The surface that the binder covered was a mostly helical patch, edged by loops, on a stress-response A/B barrel domain-containing protein from Hyphomicrobiales. It offered a mix of nonpolar, aromatic and charged side chains, and a 64-residue minibinder lay against it with two helices and the loop between them.

Target sequence: MIQHCVFLRFKAAVQEAEKQAIYAAIADLKDVVPGMLEVKAGANVSPEGLASGYNDGFIVTFEDEMVRDYYLKHPKHVEVGERIVGATDGGLAGILVFDLAH

Starting binder sequence: SNAGGNATPAERAMRAQYIREKADLIRRLERALEVDPGRKAYQFFLSEVRAMRARQVEIQRRNQ

Here is the predicted structure of the unmutated complex.
Amino acid sequence: MIQHCVFLRFKAAVQEAEKQAIYAAIADLKDVVPGMLEVKAGANVSPEGLASGYNDGFIVTFEDEMVRDYYLKHPKHVEVGERIVGATDGGLAGILVFDLAH
Amino acid sequence: SNAGGNATPAERAMRAQYIREKADLIRRLERALEVDPGRKAYQFFLSEVRAMRARQVEIQRRNQ
């Protein structure tokens, strides 16, 4: 089981509708990636002041690392990834990825 | 569009990298299916990644 956690520093001008469109595009990959189990997305609700500007994000649950690797290489994921980079503050610097195997 | 037309050196290098990455995934899928041939998701992934790689190889050949 893989939890693929993606934490984002969106540009200030990015509207909530665009964030939701990005998350919907990620969730749509479930239709073409067998073993992609769940997508949870939203705002960072931690009260501790330790977000470092990563105020939004999503978590994808995969059956195993092979499913995650296929997902990462899928053309539709590459397209959404480019959309994310265009929406984040500092591009790649505004994206923090943490994968947890359990 | 670069789907079979002229490409810049940077575009050619990026496509070569994509081709190598897909070849690596194919090898991993083939090895996993040697151990457990009945993994239907992996059978599907192998078919799809082979098709993706073949398409990219053809595009790269046309851009010679």

All structures and outcomes here came from computation, so experiments might tell a different story. Each design was made from the running best, initially the starting binder, and compared with it. Replacements always refer to binder residues.

## Design 1: Arg39Ile

Arg39, in the binder's loop, formed a salt bridge with the target's Asp64. My read on Arg39Ile was a large predicted loss in affinity. The variant could not be placed on the target with confidence. Isoleucine is short and uncharged, so it probably left the aspartate without its partner. Arg39 stayed.

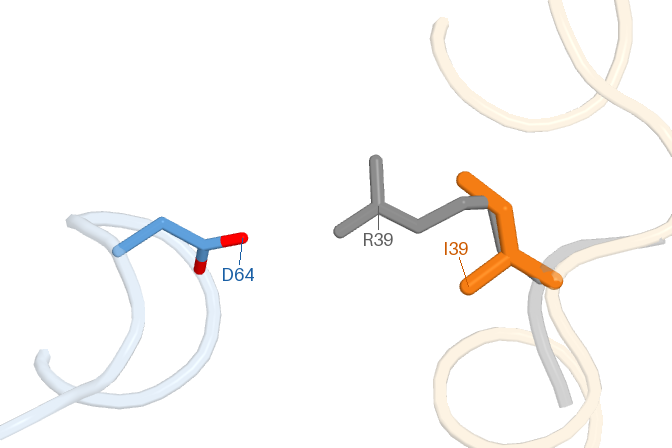
Arg39Ile, laid onto the earlier design's pose near Asp64, with the old side chain gray, the new one orange and target residues blue. The close-ups each come from a single predicted structure, whose polar contacts are dashed; only those that persist from model to model count as bonds in the text.

## Design 2: Phe44Leu

Phe44, in the second helix, rested against the target's Pro34. The Phe44Leu variant was predicted to bind much worse, and no dependable arrangement of the complex emerged. Aromatic faces stack well on proline rings, and the smaller leucine may have been a poor substitute. The replacement was dropped.

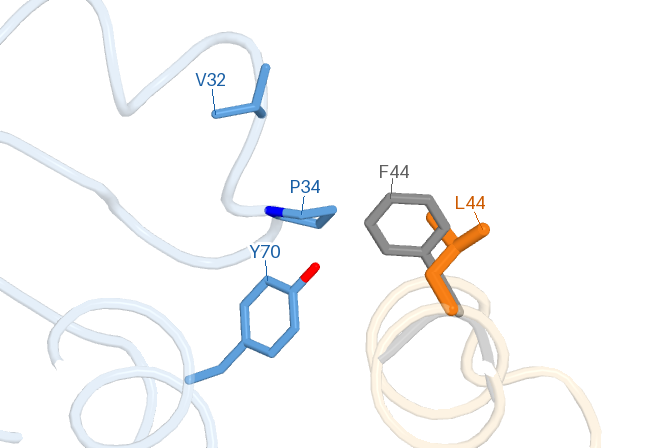
Phe44Leu with the target's Val32, Pro34 and Tyr70.

## Design 3: Phe45Trp

Neighboring Phe45 nestled among the target's Pro34, Val67 and Tyr70. The computed outcome of Phe45Trp for engagement of the target was a large loss. Its position on the target became uncertain. Tryptophan is still aromatic, but its double ring may not have fitted a space bounded on several sides. Phe45 was kept.

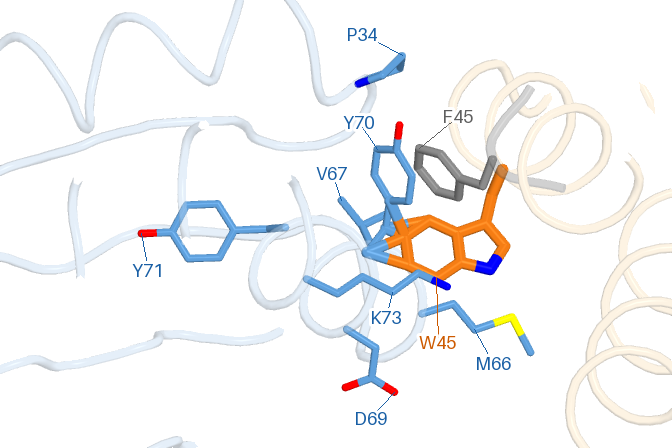
Phe45Trp amid target residues including Pro34, Met66, Val67 and Tyr70.

## Design 4: Arg28Gln

In the first helix, Arg28 lay against the target's Met66 and made a salt bridge with its Asp69. I read Arg28Gln as a predicted drop in affinity. Glutamine only grazed those residues. Elsewhere, the binder's Glu21 lost its salt bridge to target Lys73, and its Met52 lost contact with target Tyr70. The smaller side chain probably gave less support here, loosening the wider interface. The starting binder remained the running best.

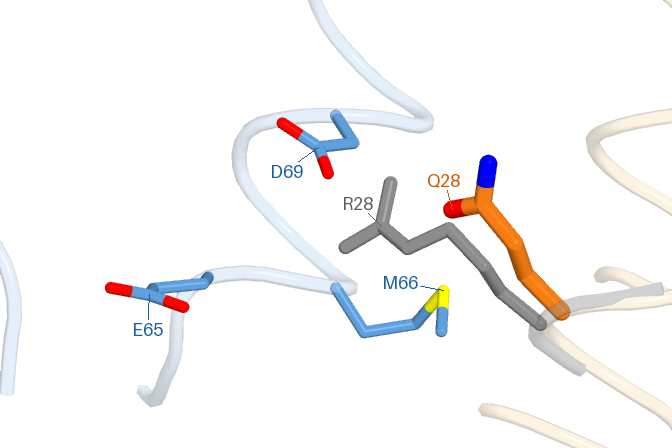
Arg28Gln with the target's Glu65, Met66 and Asp69.

## Design 5: Phe44Trp

This design enlarged the ring that sat on the target's Pro34. With Phe44Trp, the binder was expected to bind far more weakly, and it found no convincing placement. Since leucine had also fared badly, the position seemed to depend on size and shape, with neither nonpolar nor aromatic character sufficient. Phe44 stayed.

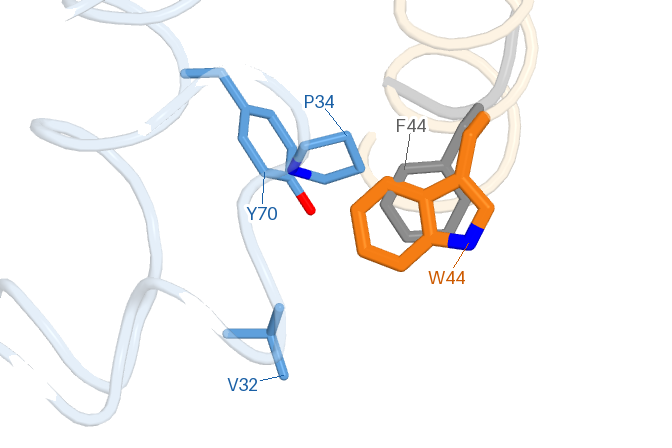
Phe44Trp beside the target's Val32, Pro34 and Tyr70.

## Design 6: Phe44Gln + Phe45Leu

Both phenylalanines touched the target's Pro34, and Phe45 also reached its Val67 and Tyr70. For modelled engagement of the target, Phe44Gln + Phe45Leu brought a steep loss. The complex had no trustworthy geometry. Removing both rings probably stripped away much of the nonpolar contact, although the blame could not be divided between them. Neither replacement was kept.

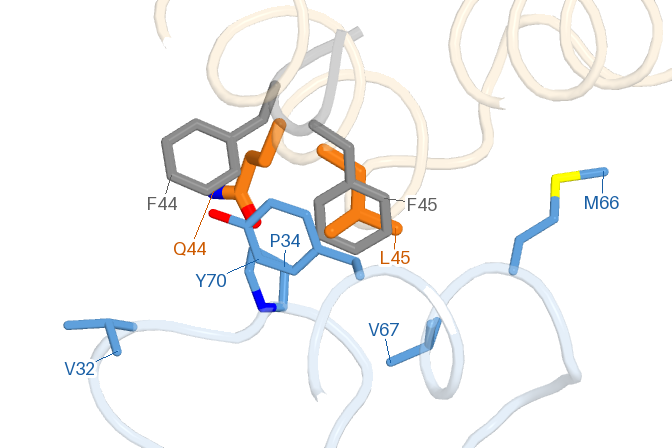
Phe44Gln + Phe45Leu with the target's Val32, Pro34, Met66, Val67 and Tyr70.

## Design 7: Arg28Gln + Phe44Tyr

Arg28 contacted the target's Met66 and Asp69, while Phe44 covered its Pro34. My reading of Arg28Gln + Phe44Tyr was a likely loss in predicted affinity. Gln28 again hardly reached its neighbors, but Tyr44 held on to the proline. Arg28Gln alone had caused a similar setback, so it could account for this one. Tyrosine preserves phenylalanine's ring and may have been tolerated. The pair was set aside.

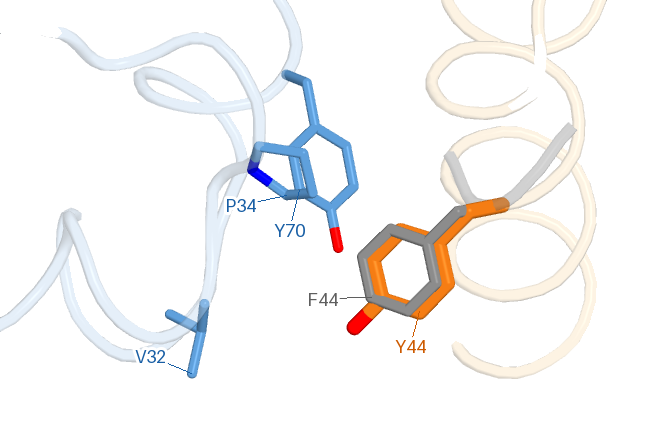
The Phe44Tyr replacement near the target's Val32, Pro34 and Tyr70.

## Design 8: Met52Trp

Met52, farther along the second helix, touched the target's Tyr70 and Pro75. The Met52Trp variant was predicted to bind better. Tryptophan kept those contacts and extended to the target's Lys73 and His74. Its broad, rigid ring probably covered surface that the slender methionine had left open. This design became the running best.

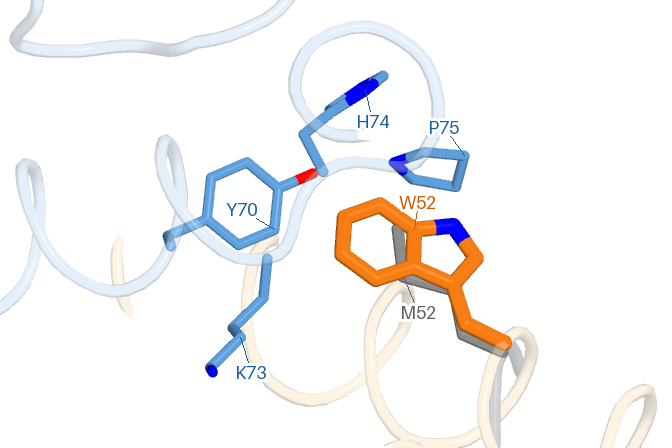
Met52Trp with the target's Tyr70, Lys73, His74 and Pro75.

## Design 9: Phe45Leu

In the running best, Phe45 touched the target's Met66 as well as Pro34, Val67 and Tyr70. The outcome of Phe45Leu for predicted engagement was a severe loss, leaving no reliable picture of the complex. Leucine presumably underfilled the space that tryptophan may have crowded, suggesting a close fit to phenylalanine. Phe45 was retained.

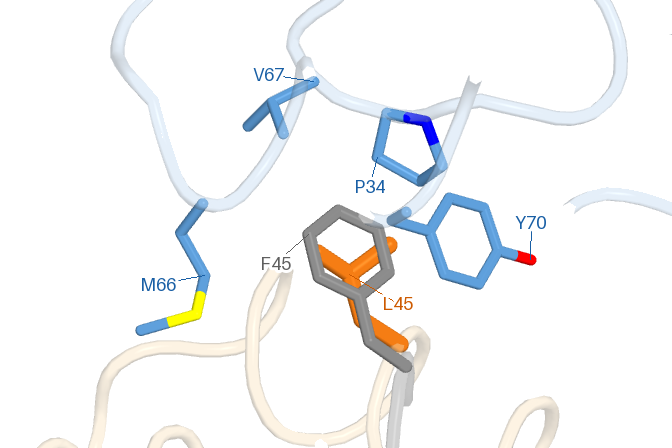
Phe45Leu among the target's Pro34, Met66, Val67 and Tyr70.

## Design 10: Leu29Asn + Phe44Tyr

Leu29, in the first helix, leaned on the target's Met66, and Phe44 on its Pro34. I took Leu29Asn + Phe44Tyr to be a major loss in computed affinity. How the variant would sit was unclear. Tyr44 had maintained its contact in design 7, which cast suspicion on polar asparagine facing a nonpolar methionine, but Leu29Asn was never tried alone. Both replacements were discarded.

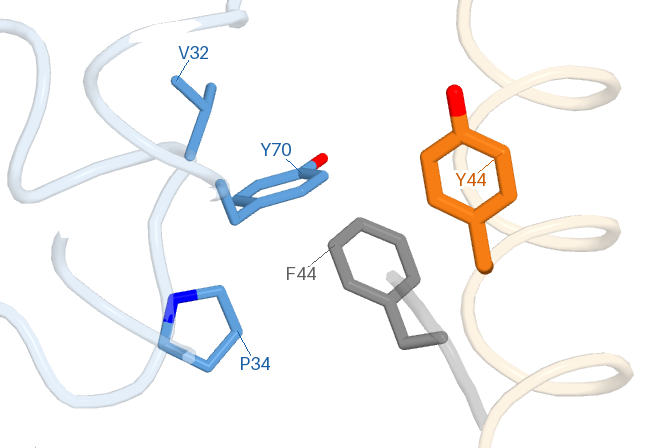
Phe44Tyr, laid onto the earlier design's pose, with the target's Val32, Pro34 and Tyr70.

## Design 11: Glu21Asp + Trp52Arg

Glu21, in the first helix, lay along the target's Lys73 and formed a salt bridge with it. Trp52 spanned the target's Tyr70, Lys73, His74 and Pro75. The Glu21Asp + Trp52Arg variant was modelled as binding much worse, with no credible docking position. Aspartate has less reach than glutamate, while arginine replaced a broad ring with a positive charge near the lysine. Either could have been responsible, and neither was carried forward.

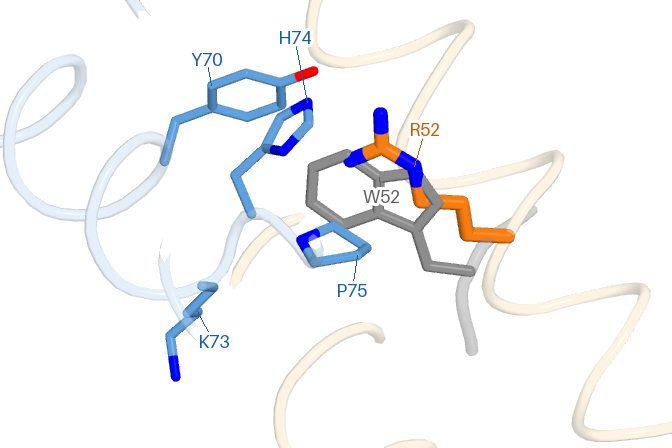
The Trp52Arg replacement with the target's Tyr70, Lys73, His74 and Pro75.

## Design 12: Ala41Lys + Ile59Val

Both positions lay in the second helix, where Ala41 just brushed the target's Pro34 and Ile59 made no lasting contact with the target. The predicted effect of Ala41Lys + Ile59Val on engagement was an improvement. Lys41 stretched across the target's Pro34 and Gly35 and formed a salt bridge with its Glu63, while Val59 still had no steady partner. The lysine's reach was a plausible explanation, though the pairing left that unproven. Both replacements entered the running best.

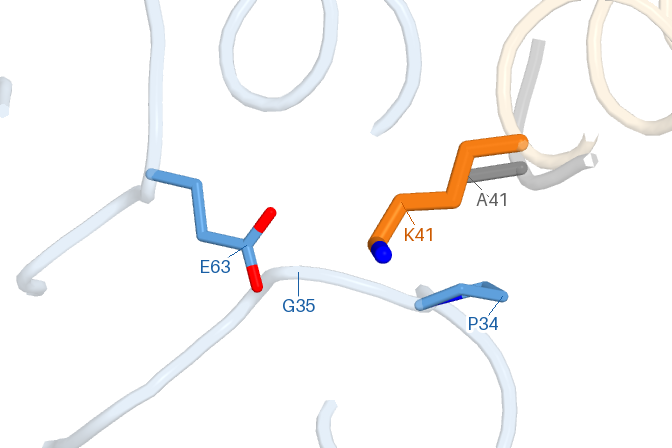
The Ala41Lys replacement with the target's Pro34, Gly35 and Glu63.

## Design 13: Lys22Leu

Lys22, in the first helix, made only glancing contact with the target's Lys73. My read on Lys22Leu was a probable gain in predicted affinity. Leucine settled against that lysine, and the binder's Tyr18 now also lay against it and hydrogen-bonded to its backbone. Removing a like charge and offering a nonpolar surface to the lysine's hydrocarbon stem probably let this helix sit more snugly. This became the running best.

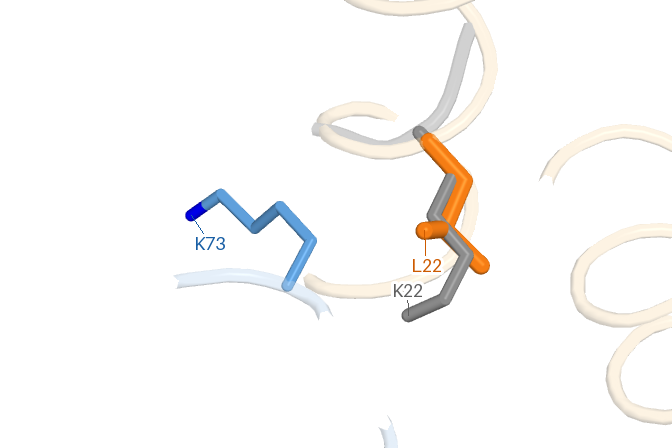
Lys22Leu beside the target's Lys73.

## Design 14: Lys41Ile

Lys41 lay over the target's Pro34 and Gly35 and paired with its Glu63. The Lys41Ile variant was expected to bind about as well as the running best. Isoleucine kept only the proline contact, and the binder's Tyr18 no longer rested against target Lys73. The salt bridge therefore seemed dispensable, perhaps because covering Pro34 mattered more than an exposed charge pair. Lys41 stayed.

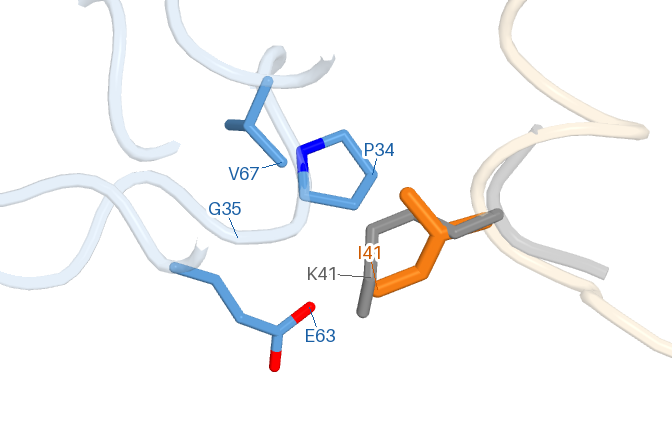
Lys41Ile with the target's Pro34, Gly35, Glu63 and Val67.

## Design 15: Glu48Asp

Glu48, in the second helix, rested on the target's Tyr70. The computed outcome of Glu48Asp for engagement was essentially no change. Aspartate maintained the contact and added a hydrogen bond to the tyrosine. A new hydrogen bond must replace bonds to water, which may explain why it brought no clear benefit. Glu48 was kept.

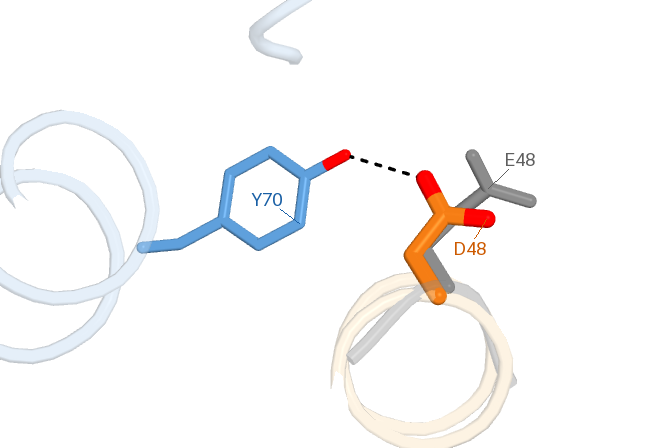
Glu48Asp next to the target's Tyr70.

## Design 16: Arg28Tyr

In the running best, Arg28 lay against the target's Asp69 and formed a salt bridge with it. I read Arg28Tyr as making no real difference to predicted affinity. Tyrosine leaned on the target's Met66 instead, while the binder's Tyr18 and Leu22 lost their packing against target Lys73. Together with the glutamine result, this suggested that the position needed a side chain large enough for firm contact, though not necessarily a charge. Arg28 remained.

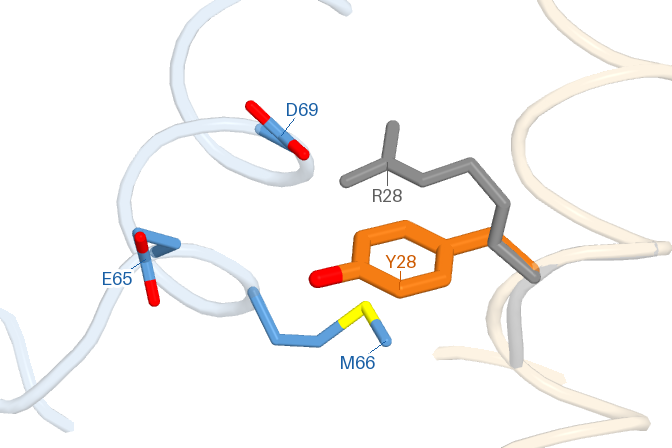
Arg28Tyr with the target's Glu65, Met66 and Asp69.

## Design 17: Glu21Tyr + Glu48Leu

Glu21 touched the target's Lys73 and paired with its charge, while Glu48 lay on the target's Tyr70. The Glu21Tyr + Glu48Leu variant was predicted to bind far worse. Both new side chains still touched the same partners, but the salt bridge was gone. Losing it, or removing two negative charges together, may have contributed, although the contacts did not fully explain so large a drop. Neither replacement was adopted.

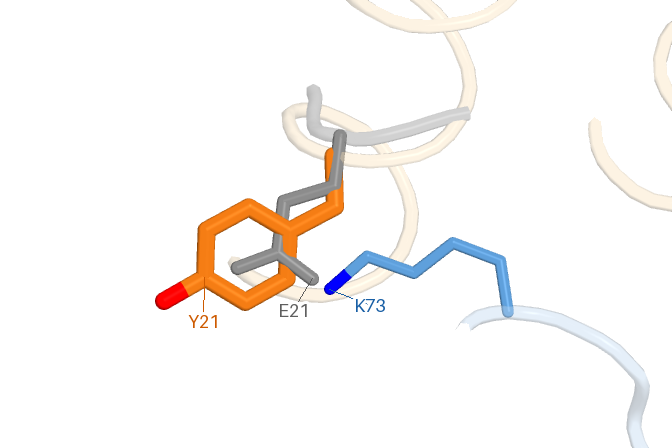
The Glu21Tyr replacement beside the target's Lys73.

## The overall best

Design 13 was the overall best, carrying Lys22Leu + Ala41Lys + Met52Trp + Ile59Val. It was predicted to bind far better than the starting binder, and its interface was modelled with confidence.

Final binder sequence: SNAGGNATPAERAMRAQYIRELADLIRRLERALEVDPGRKKYQFFLSEVRAWRARQVEVQRRNQ

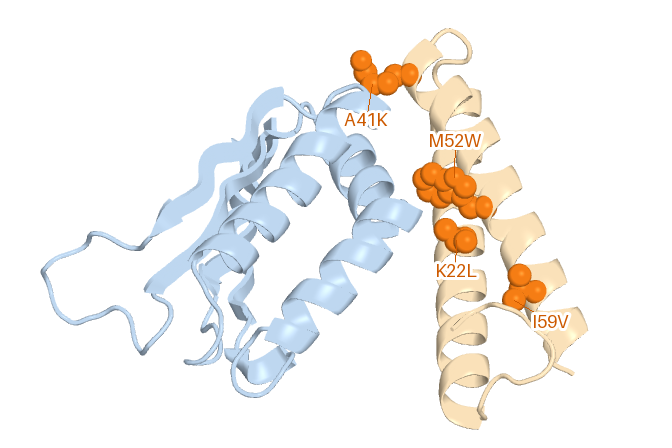
The whole final complex, with the target pale blue, the binder pale orange and side chains that differ from the start shown as orange spheres.

## What this target wanted

The predictions favored a closely fitted aromatic center: binder Phe44 on the target's Pro34, and binder Phe45 among its Pro34, Met66, Val67 and Tyr70. Leucine and tryptophan were strongly disfavored at both positions. There was room for a larger ring at binder position 52, where tryptophan covered the target's Tyr70 and Lys73 through Pro75. The binder's Leu25, Leu29, Tyr42 and Val49 supplied further packing, though none was changed on its own.

Around that center, the predictions favored keeping binder Arg39 opposite target Asp64. The target's Lys73 was best served by nonpolar Leu22 alongside the binder's Tyr18 and, less certainly, acidic Glu21, which was only ever replaced as part of a pair. Other binder positions were more forgiving: 28 accepted arginine or tyrosine, 41 lysine or isoleucine, and 48 either acidic residue.

The changes to avoid, according to the models, were making the central phenylalanines much smaller or larger, giving up the loop's salt bridge, shrinking position 28 to glutamine, and placing a lysine right beside the target's Lys73.